Interviewer: The target is UPF0227 protein YcfP.

Target sequence: MIIYLHGFDSNSPGNHEKVLQLQFIDPDVRLISYSTRHPKHDMQHLLKEVDKMLQLNVDERPLICGVGLGGYWAERIGFLCDIRQVIFNPNLFPYENMEGKIDRPEEYADIATKCVTNFREKNRDRCLVILSRNE

Starting binder sequence: SPDGYPIVYADDIPAVLREIGDEALAREYEDFQARVGSSDEALFAMLIKAIRRILEHIEALAQ

This is the structural model for those sequences.
Amino acid sequence: MIIYLHGFDSNSPGNHEKVLQLQFIDPDVRLISYSTRHPKHDMQHLLKEVDKMLQLNVDERPLICGVGLGGYWAERIGFLCDIRQVIFNPNLFPYENMEGKIDRPEEYADIATKCVTNFREKNRDRCLVILSRNE
Amino acid sequence: SPDGYPIVYADDIPAVLREIGDEALAREYEDFQARVGSSDEALFAMLIKAIRRILEHIEALAQ
């Protein structure tokens, strides 16, 4: 099973293209659509959907992945749900760079403050970052 | 890095696959890249396939 989290303000045709590409390598691809603009709501929604997928599907090696903002959520949800993460050009610090893009960027700071301190040190063995050199 | 996450550059993946002994997947990656182009957006699924293989190798060494 591969769970795919899309980037900021992605569109439905682009998301379906990613799903079709991933289906070449795993027939069990799960796209989770989320607003990208409401961080606290998005966190609750993503946690609920991933938990449901894990309960209904006993996969020894589930993978969660995402690009940009989807990489941020893949990291955080994957840590909380104990799933290995592969994240592409991720926005790891959205509380520093989402100002002016969404109405309530401070919600990212609230999420960081109320969650697990130093979670990235604890998550080191479960997360792989993929970067492009030419961006 | 400050976060200590392992980082892999997408351009290095065929070399990493060859280093772990998976010449066939390294060629599959390069052949796919030749068909669809070098952008990470076009290579996304092939990147995931390659990374799953690399992670399997690392975990096998830890056992």

Every structure and binding effect we discuss is computed rather than measured.

Is predicted binding diminished by E to K at binder position 41?

Designer: No, it is undiminished. E41 makes a salt bridge and a backbone hydrogen bond with target K18, whereas K41 makes a backbone hydrogen bond to target Q21. The charge pair appears dispensable, and the parent sequence, our best so far, stays as it is.

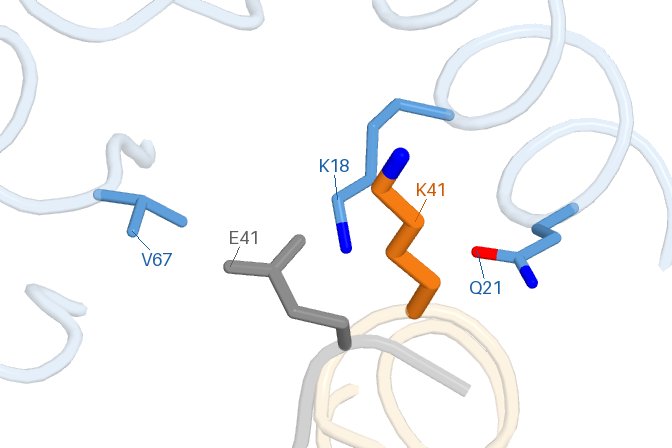
E to K at position 41, with the old side chain gray, the new one orange, and target K18, Q21 and V67 blue. These views use one predicted model apiece and draw its polar contacts as dashes; the text follows the consensus of the predictions, so the two can differ.

Interviewer: Is E to S at position 59 a predicted gain, a loss, or neutral?

Designer: Neutral. Salt bridges to target R61 and R84 give way to a hydrogen bond with R84, which may partly compensate. E59 stays.

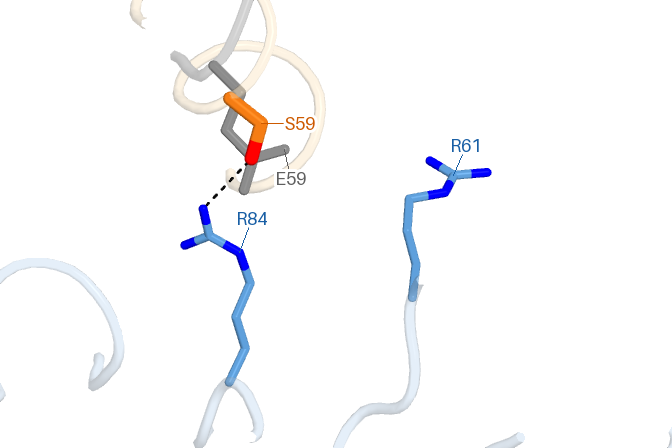
E to S at position 59, with target R61 and R84.

Interviewer: Does I to T at position 7 hurt modelled binding?

Designer: No, it helps. In the binder's strand, isoleucine rests against target L131, while threonine touches V129 as well. Binder P2 also meets target V129, though binder P6 and V8 lose contact with target L128. A smaller side chain may let the paired strands settle better. T7 joins the parent sequence.

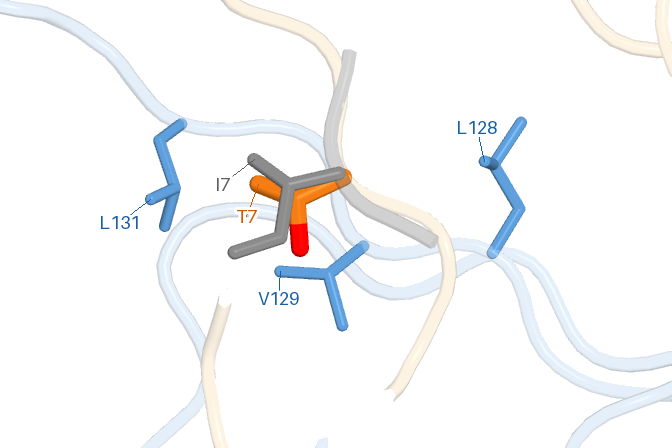
I to T at position 7, with target L128, V129 and L131.

Interviewer: Is binding expected to be worse or better with D to Y at position 3?

Designer: Neither. This loop residue trades its salt bridge with target R120 for packing against target P90, L92, F93 and V129, plus a hydrogen bond to the P90 backbone. Binder P2 loses target V129. The gains and losses may cancel, and D3 remains.

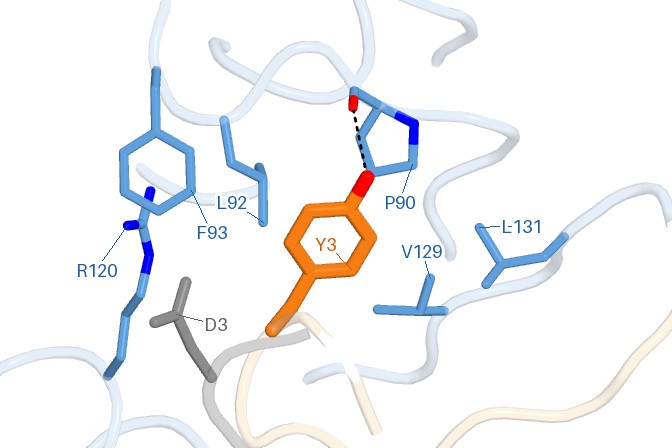
D to Y at position 3, with target P90, L92, F93, R120 and V129.

Interviewer: Does L to Q at position 47 diminish computed binding?

Designer: No, it enhances it. Both side chains lie against target F88 from the binder's third helix. Elsewhere, binder E41 gains a backbone hydrogen bond to target Q21, and binder R52 stops packing against target D26. These contacts don't clearly explain the improvement. Q47 is carried forward.

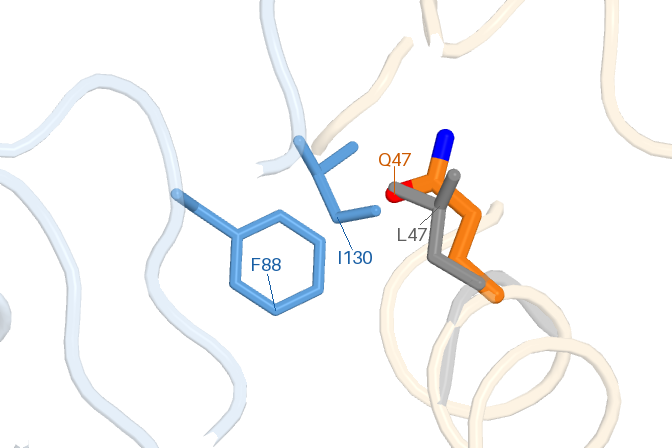
L to Q at position 47, with target F88 and I130.

Interviewer: How would you label L to R at position 55: gain, loss, or neutral?

Designer: A predicted loss. Leucine packs against target R84, whereas arginine brings its own positive charge close to it. Repulsion probably outweighs both the new hydrogen bond to the backbone of target Q85 and binder F44's added contact with target V67. The parent sequence keeps L55.

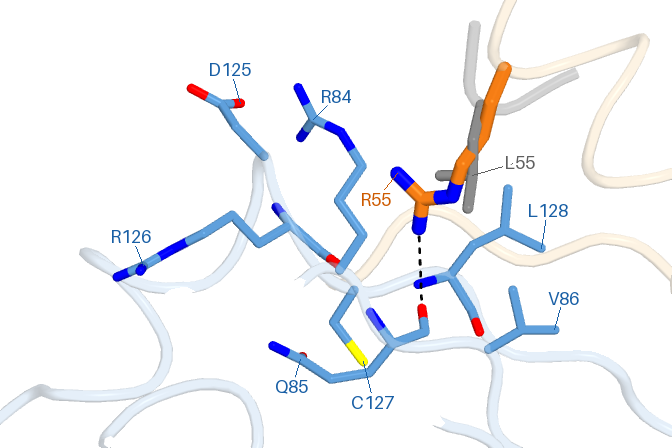
L to R at position 55, with target R84, Q85 and their neighbours.

Interviewer: Does I to A at position 51 hurt?

Designer: No, it helps predicted binding by a large margin. Alanine keeps isoleucine's contacts with target V86 and I130 but gives up L128. Along the same helix, binder I48 gains target V86, binder L55 gains target C127, and binder R52 hydrogen-bonds to the backbone of target R61. Removing bulk plausibly lets the whole helix seat better. A51 enters the parent sequence.

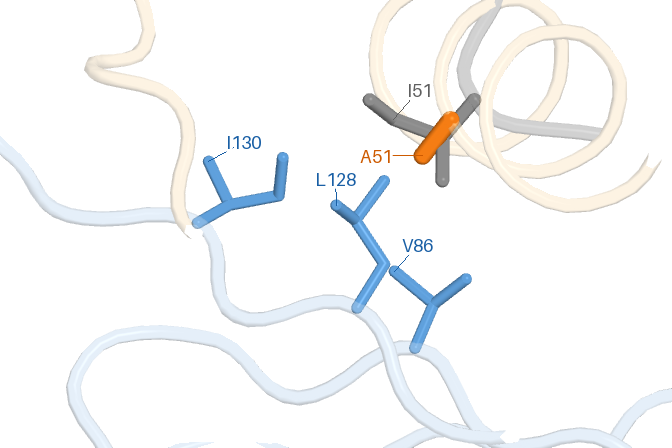
I to A at position 51, with target V86, L128 and I130.

Interviewer: Is the prediction worse or better with T to V at position 7?

Designer: Neither. Valine touches target V129 and L131 just as threonine does, while binder V8 gains target I130 and binder P6 loses target R124. This suggests that threonine's advantage over isoleucine comes from its size more than its hydroxyl. T7 stays.

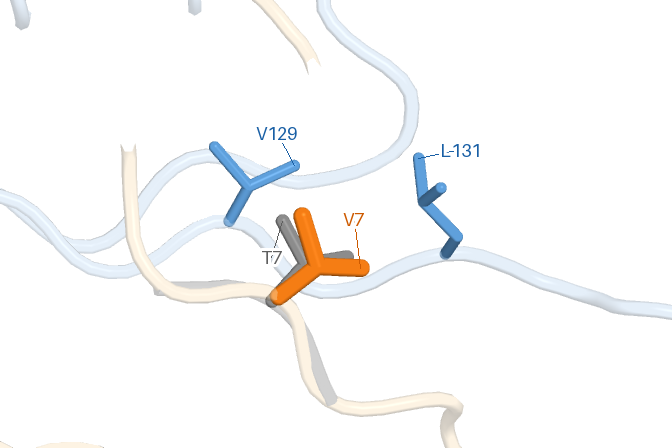
T to V at position 7, with target V129 and L131.

Interviewer: Take the mutant with A to G at position 45 and I to V at position 48. Is predicted binding diminished?

Designer: No, it is enhanced. A45 packs against target Q21, whereas G45 makes a backbone hydrogen bond to it, as binder F44 now does too. V48 keeps target L22, I25 and F88 but lets go of C65 and V86, and binder R52 loses its bond to the backbone of target R61. Smaller side chains may bring the helix nearer target Q21, but neither change can be credited alone. Both are carried forward.

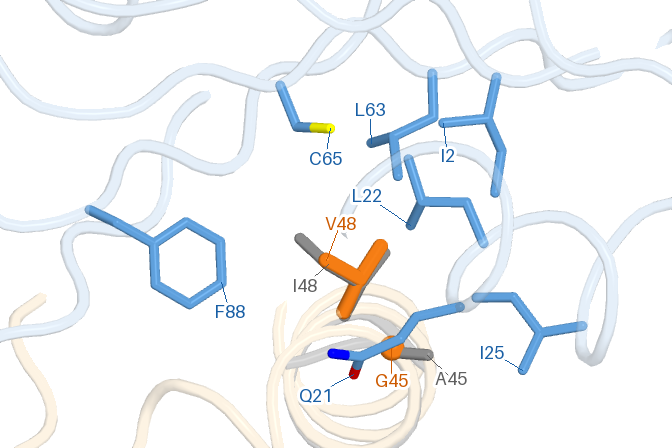
A to G at position 45 and I to V at position 48, with target Q21, L22, I25, C65 and F88.

Interviewer: Gain, loss, or neutral for G to D at position 4?

Designer: Neutral, as computed. Glycine's backbone hydrogen bond to target R124 is replaced by packing and a salt bridge, and binder P2 reaches target L92. However, binder D3 loses its packing and salt bridge with target R120, so the loop may just be exchanging charge pairs. G4 remains.

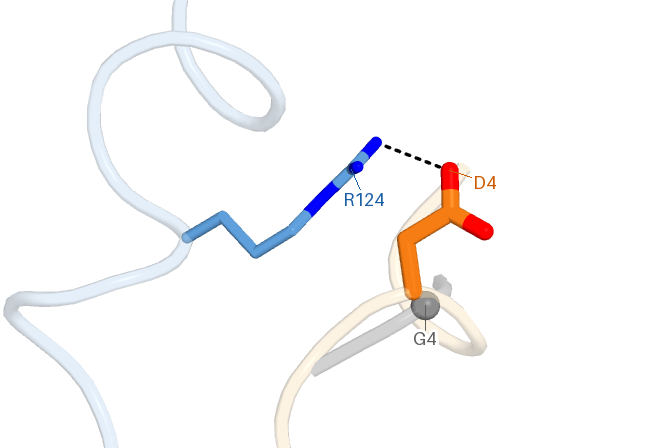
G to D at position 4, with target R124.

Interviewer: Does K to Y at position 49 hurt expected binding?

Designer: No, it is essentially unchanged. Either side chain leans on target I25, and the ring seems to offer nothing beyond lysine's hydrocarbon stem. K49 stays.

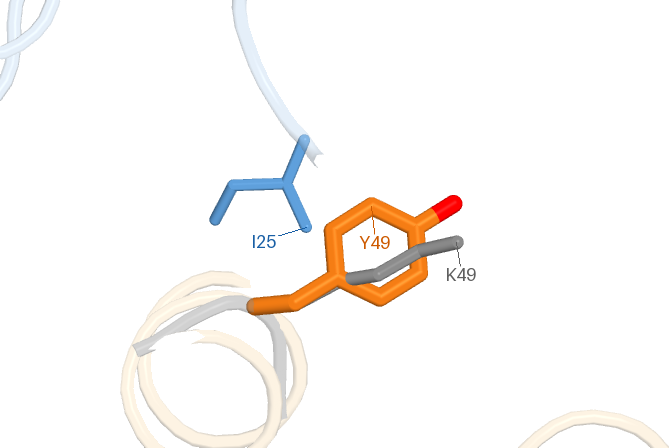
K to Y at position 49, with target I25.

Interviewer: Is modelled binding worse or better with V to I at position 8?

Designer: About the same. The backbone hydrogen bonds to target V129 and L131 persist. Isoleucine picks up target L128 as binder P6 loses it, and binder Y5 gains target L92. Strand pairing probably matters more here than an extra carbon, and V8 is retained.

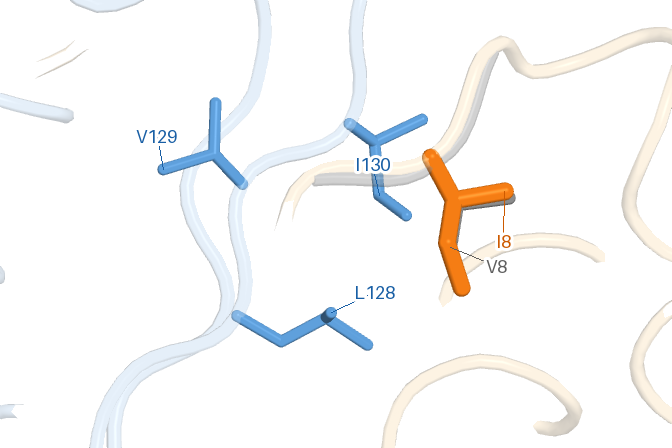
V to I at position 8, with target L128, V129 and I130.

Interviewer: Is binding diminished in the mutant with P to Q at position 6?

Designer: No, it is predicted to hold. Proline's packing against target R124 and L128 disappears, but the backbone hydrogen bond with target V129 survives. The ring appears optional, though the parent sequence keeps it.

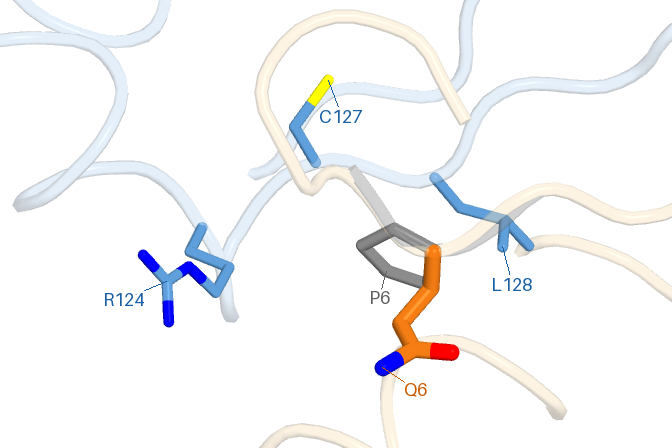
P to Q at position 6, with target R124, C127 and L128.

Interviewer: Which label fits A to G at position 10: gain, loss, or neutral?

Designer: Neutral in the prediction. Both residues bond backbone to backbone with target L131, an interaction that needs no methyl group. A10 stays.

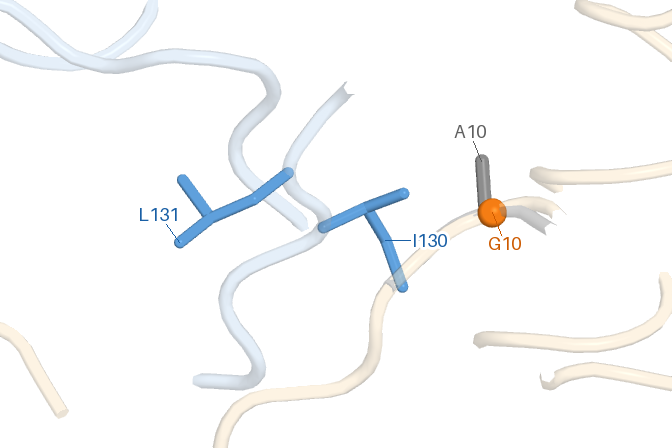
A to G at position 10, with target I130 and L131.

Interviewer: Does A to I at position 42 hurt computed binding?

Designer: No, it hardly moves. Both residues only graze target Q21, so the added bulk presumably has little to act on. A42 remains.

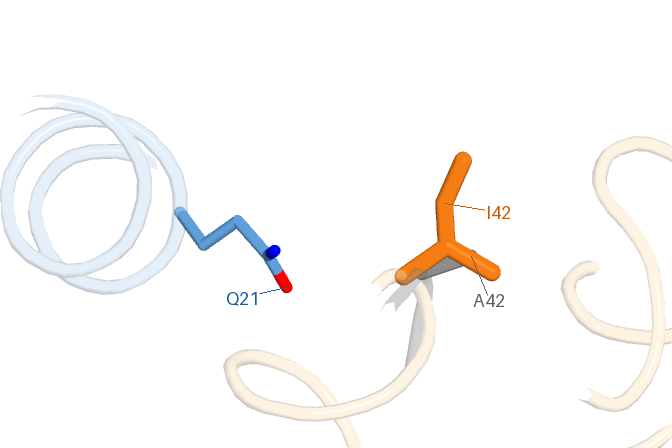
A to I at position 42, with target Q21.

Interviewer: Worse or better with D to N at position 11?

Designer: Neither, by prediction. Asparagine still rests against target R133 but loses the salt bridge. Binder D12 also pairs with that arginine, which may make this charge redundant. D11 is kept.

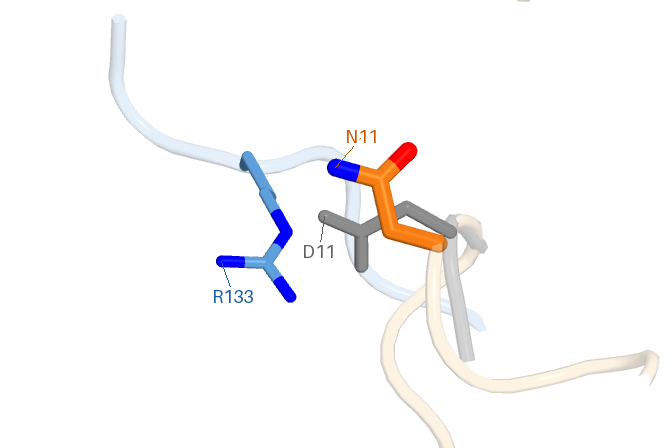
D to N at position 11, with target R133.

Interviewer: Does E to D at position 56 diminish expected binding?

Designer: No, it stays about level. Glutamate packs and pairs with target R61, while aspartate forms salt bridges with target R61 and R84. Binder E59 gains a salt bridge to target R126, and binder R52 bonds to the backbone of target I25. Lost packing, of binder R52 with target I2 and binder P6 with target L128, may offset this. E56 stays.

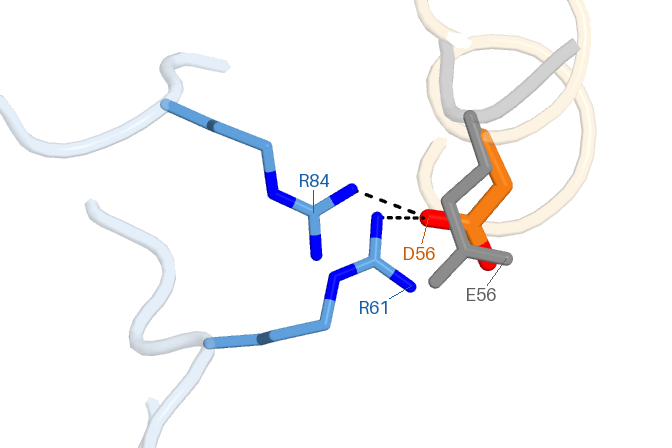
E to D at position 56, with target R61 and R84.

Interviewer: Which design comes out best overall?

Designer: The one carrying T7, G45, Q47, V48 and A51. It is predicted to bind far better than the start, and its interface is modelled with confidence.

Its sequence: SPDGYPTVYADDIPAVLREIGDEALAREYEDFQARVGSSDEALFGMQVKAARRILEHIEALAQ

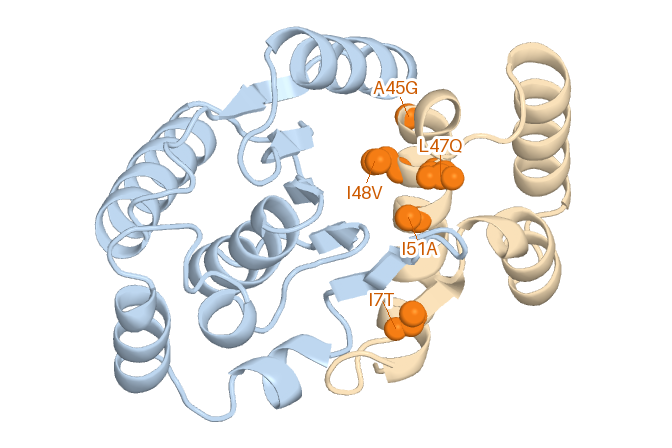
The whole complex, with the target pale blue, the binder pale orange, and side chains that differ from the start as orange spheres.

Interviewer: What does this target want from a binder?

Designer: The predictions favor a paired strand alongside a closely fitting helix. Binder positions 6, 8 and 10 bond through their backbones to target V129 and L131, and tolerate the replacements tried. Position 7 does best with a small branched side chain, threonine or valine. Nearby, binder Y5 hydrogen-bonds to target E75 and N123, and binder Y9 and D12 engage target R133, though no mutant tests these.

On the helix, the predictions favor modest bulk against the target's hydrophobic surface: above all alanine at 51, and also glycine at 45 together with valine at 48. Glutamine is preferred to leucine at 47. Binder F44, against target Y4, L22, V67 and F88, and binder R52, paired with target D26, look like anchors but are likewise untested.

Individual salt bridges at 11, 41 and 59 appear expendable, and larger side chains at 42 and 49 bring no predicted benefit. The predictions favor avoiding isoleucine's bulk at 7 and 51, and keeping position 55 hydrophobic rather than placing a positive charge beside target R84.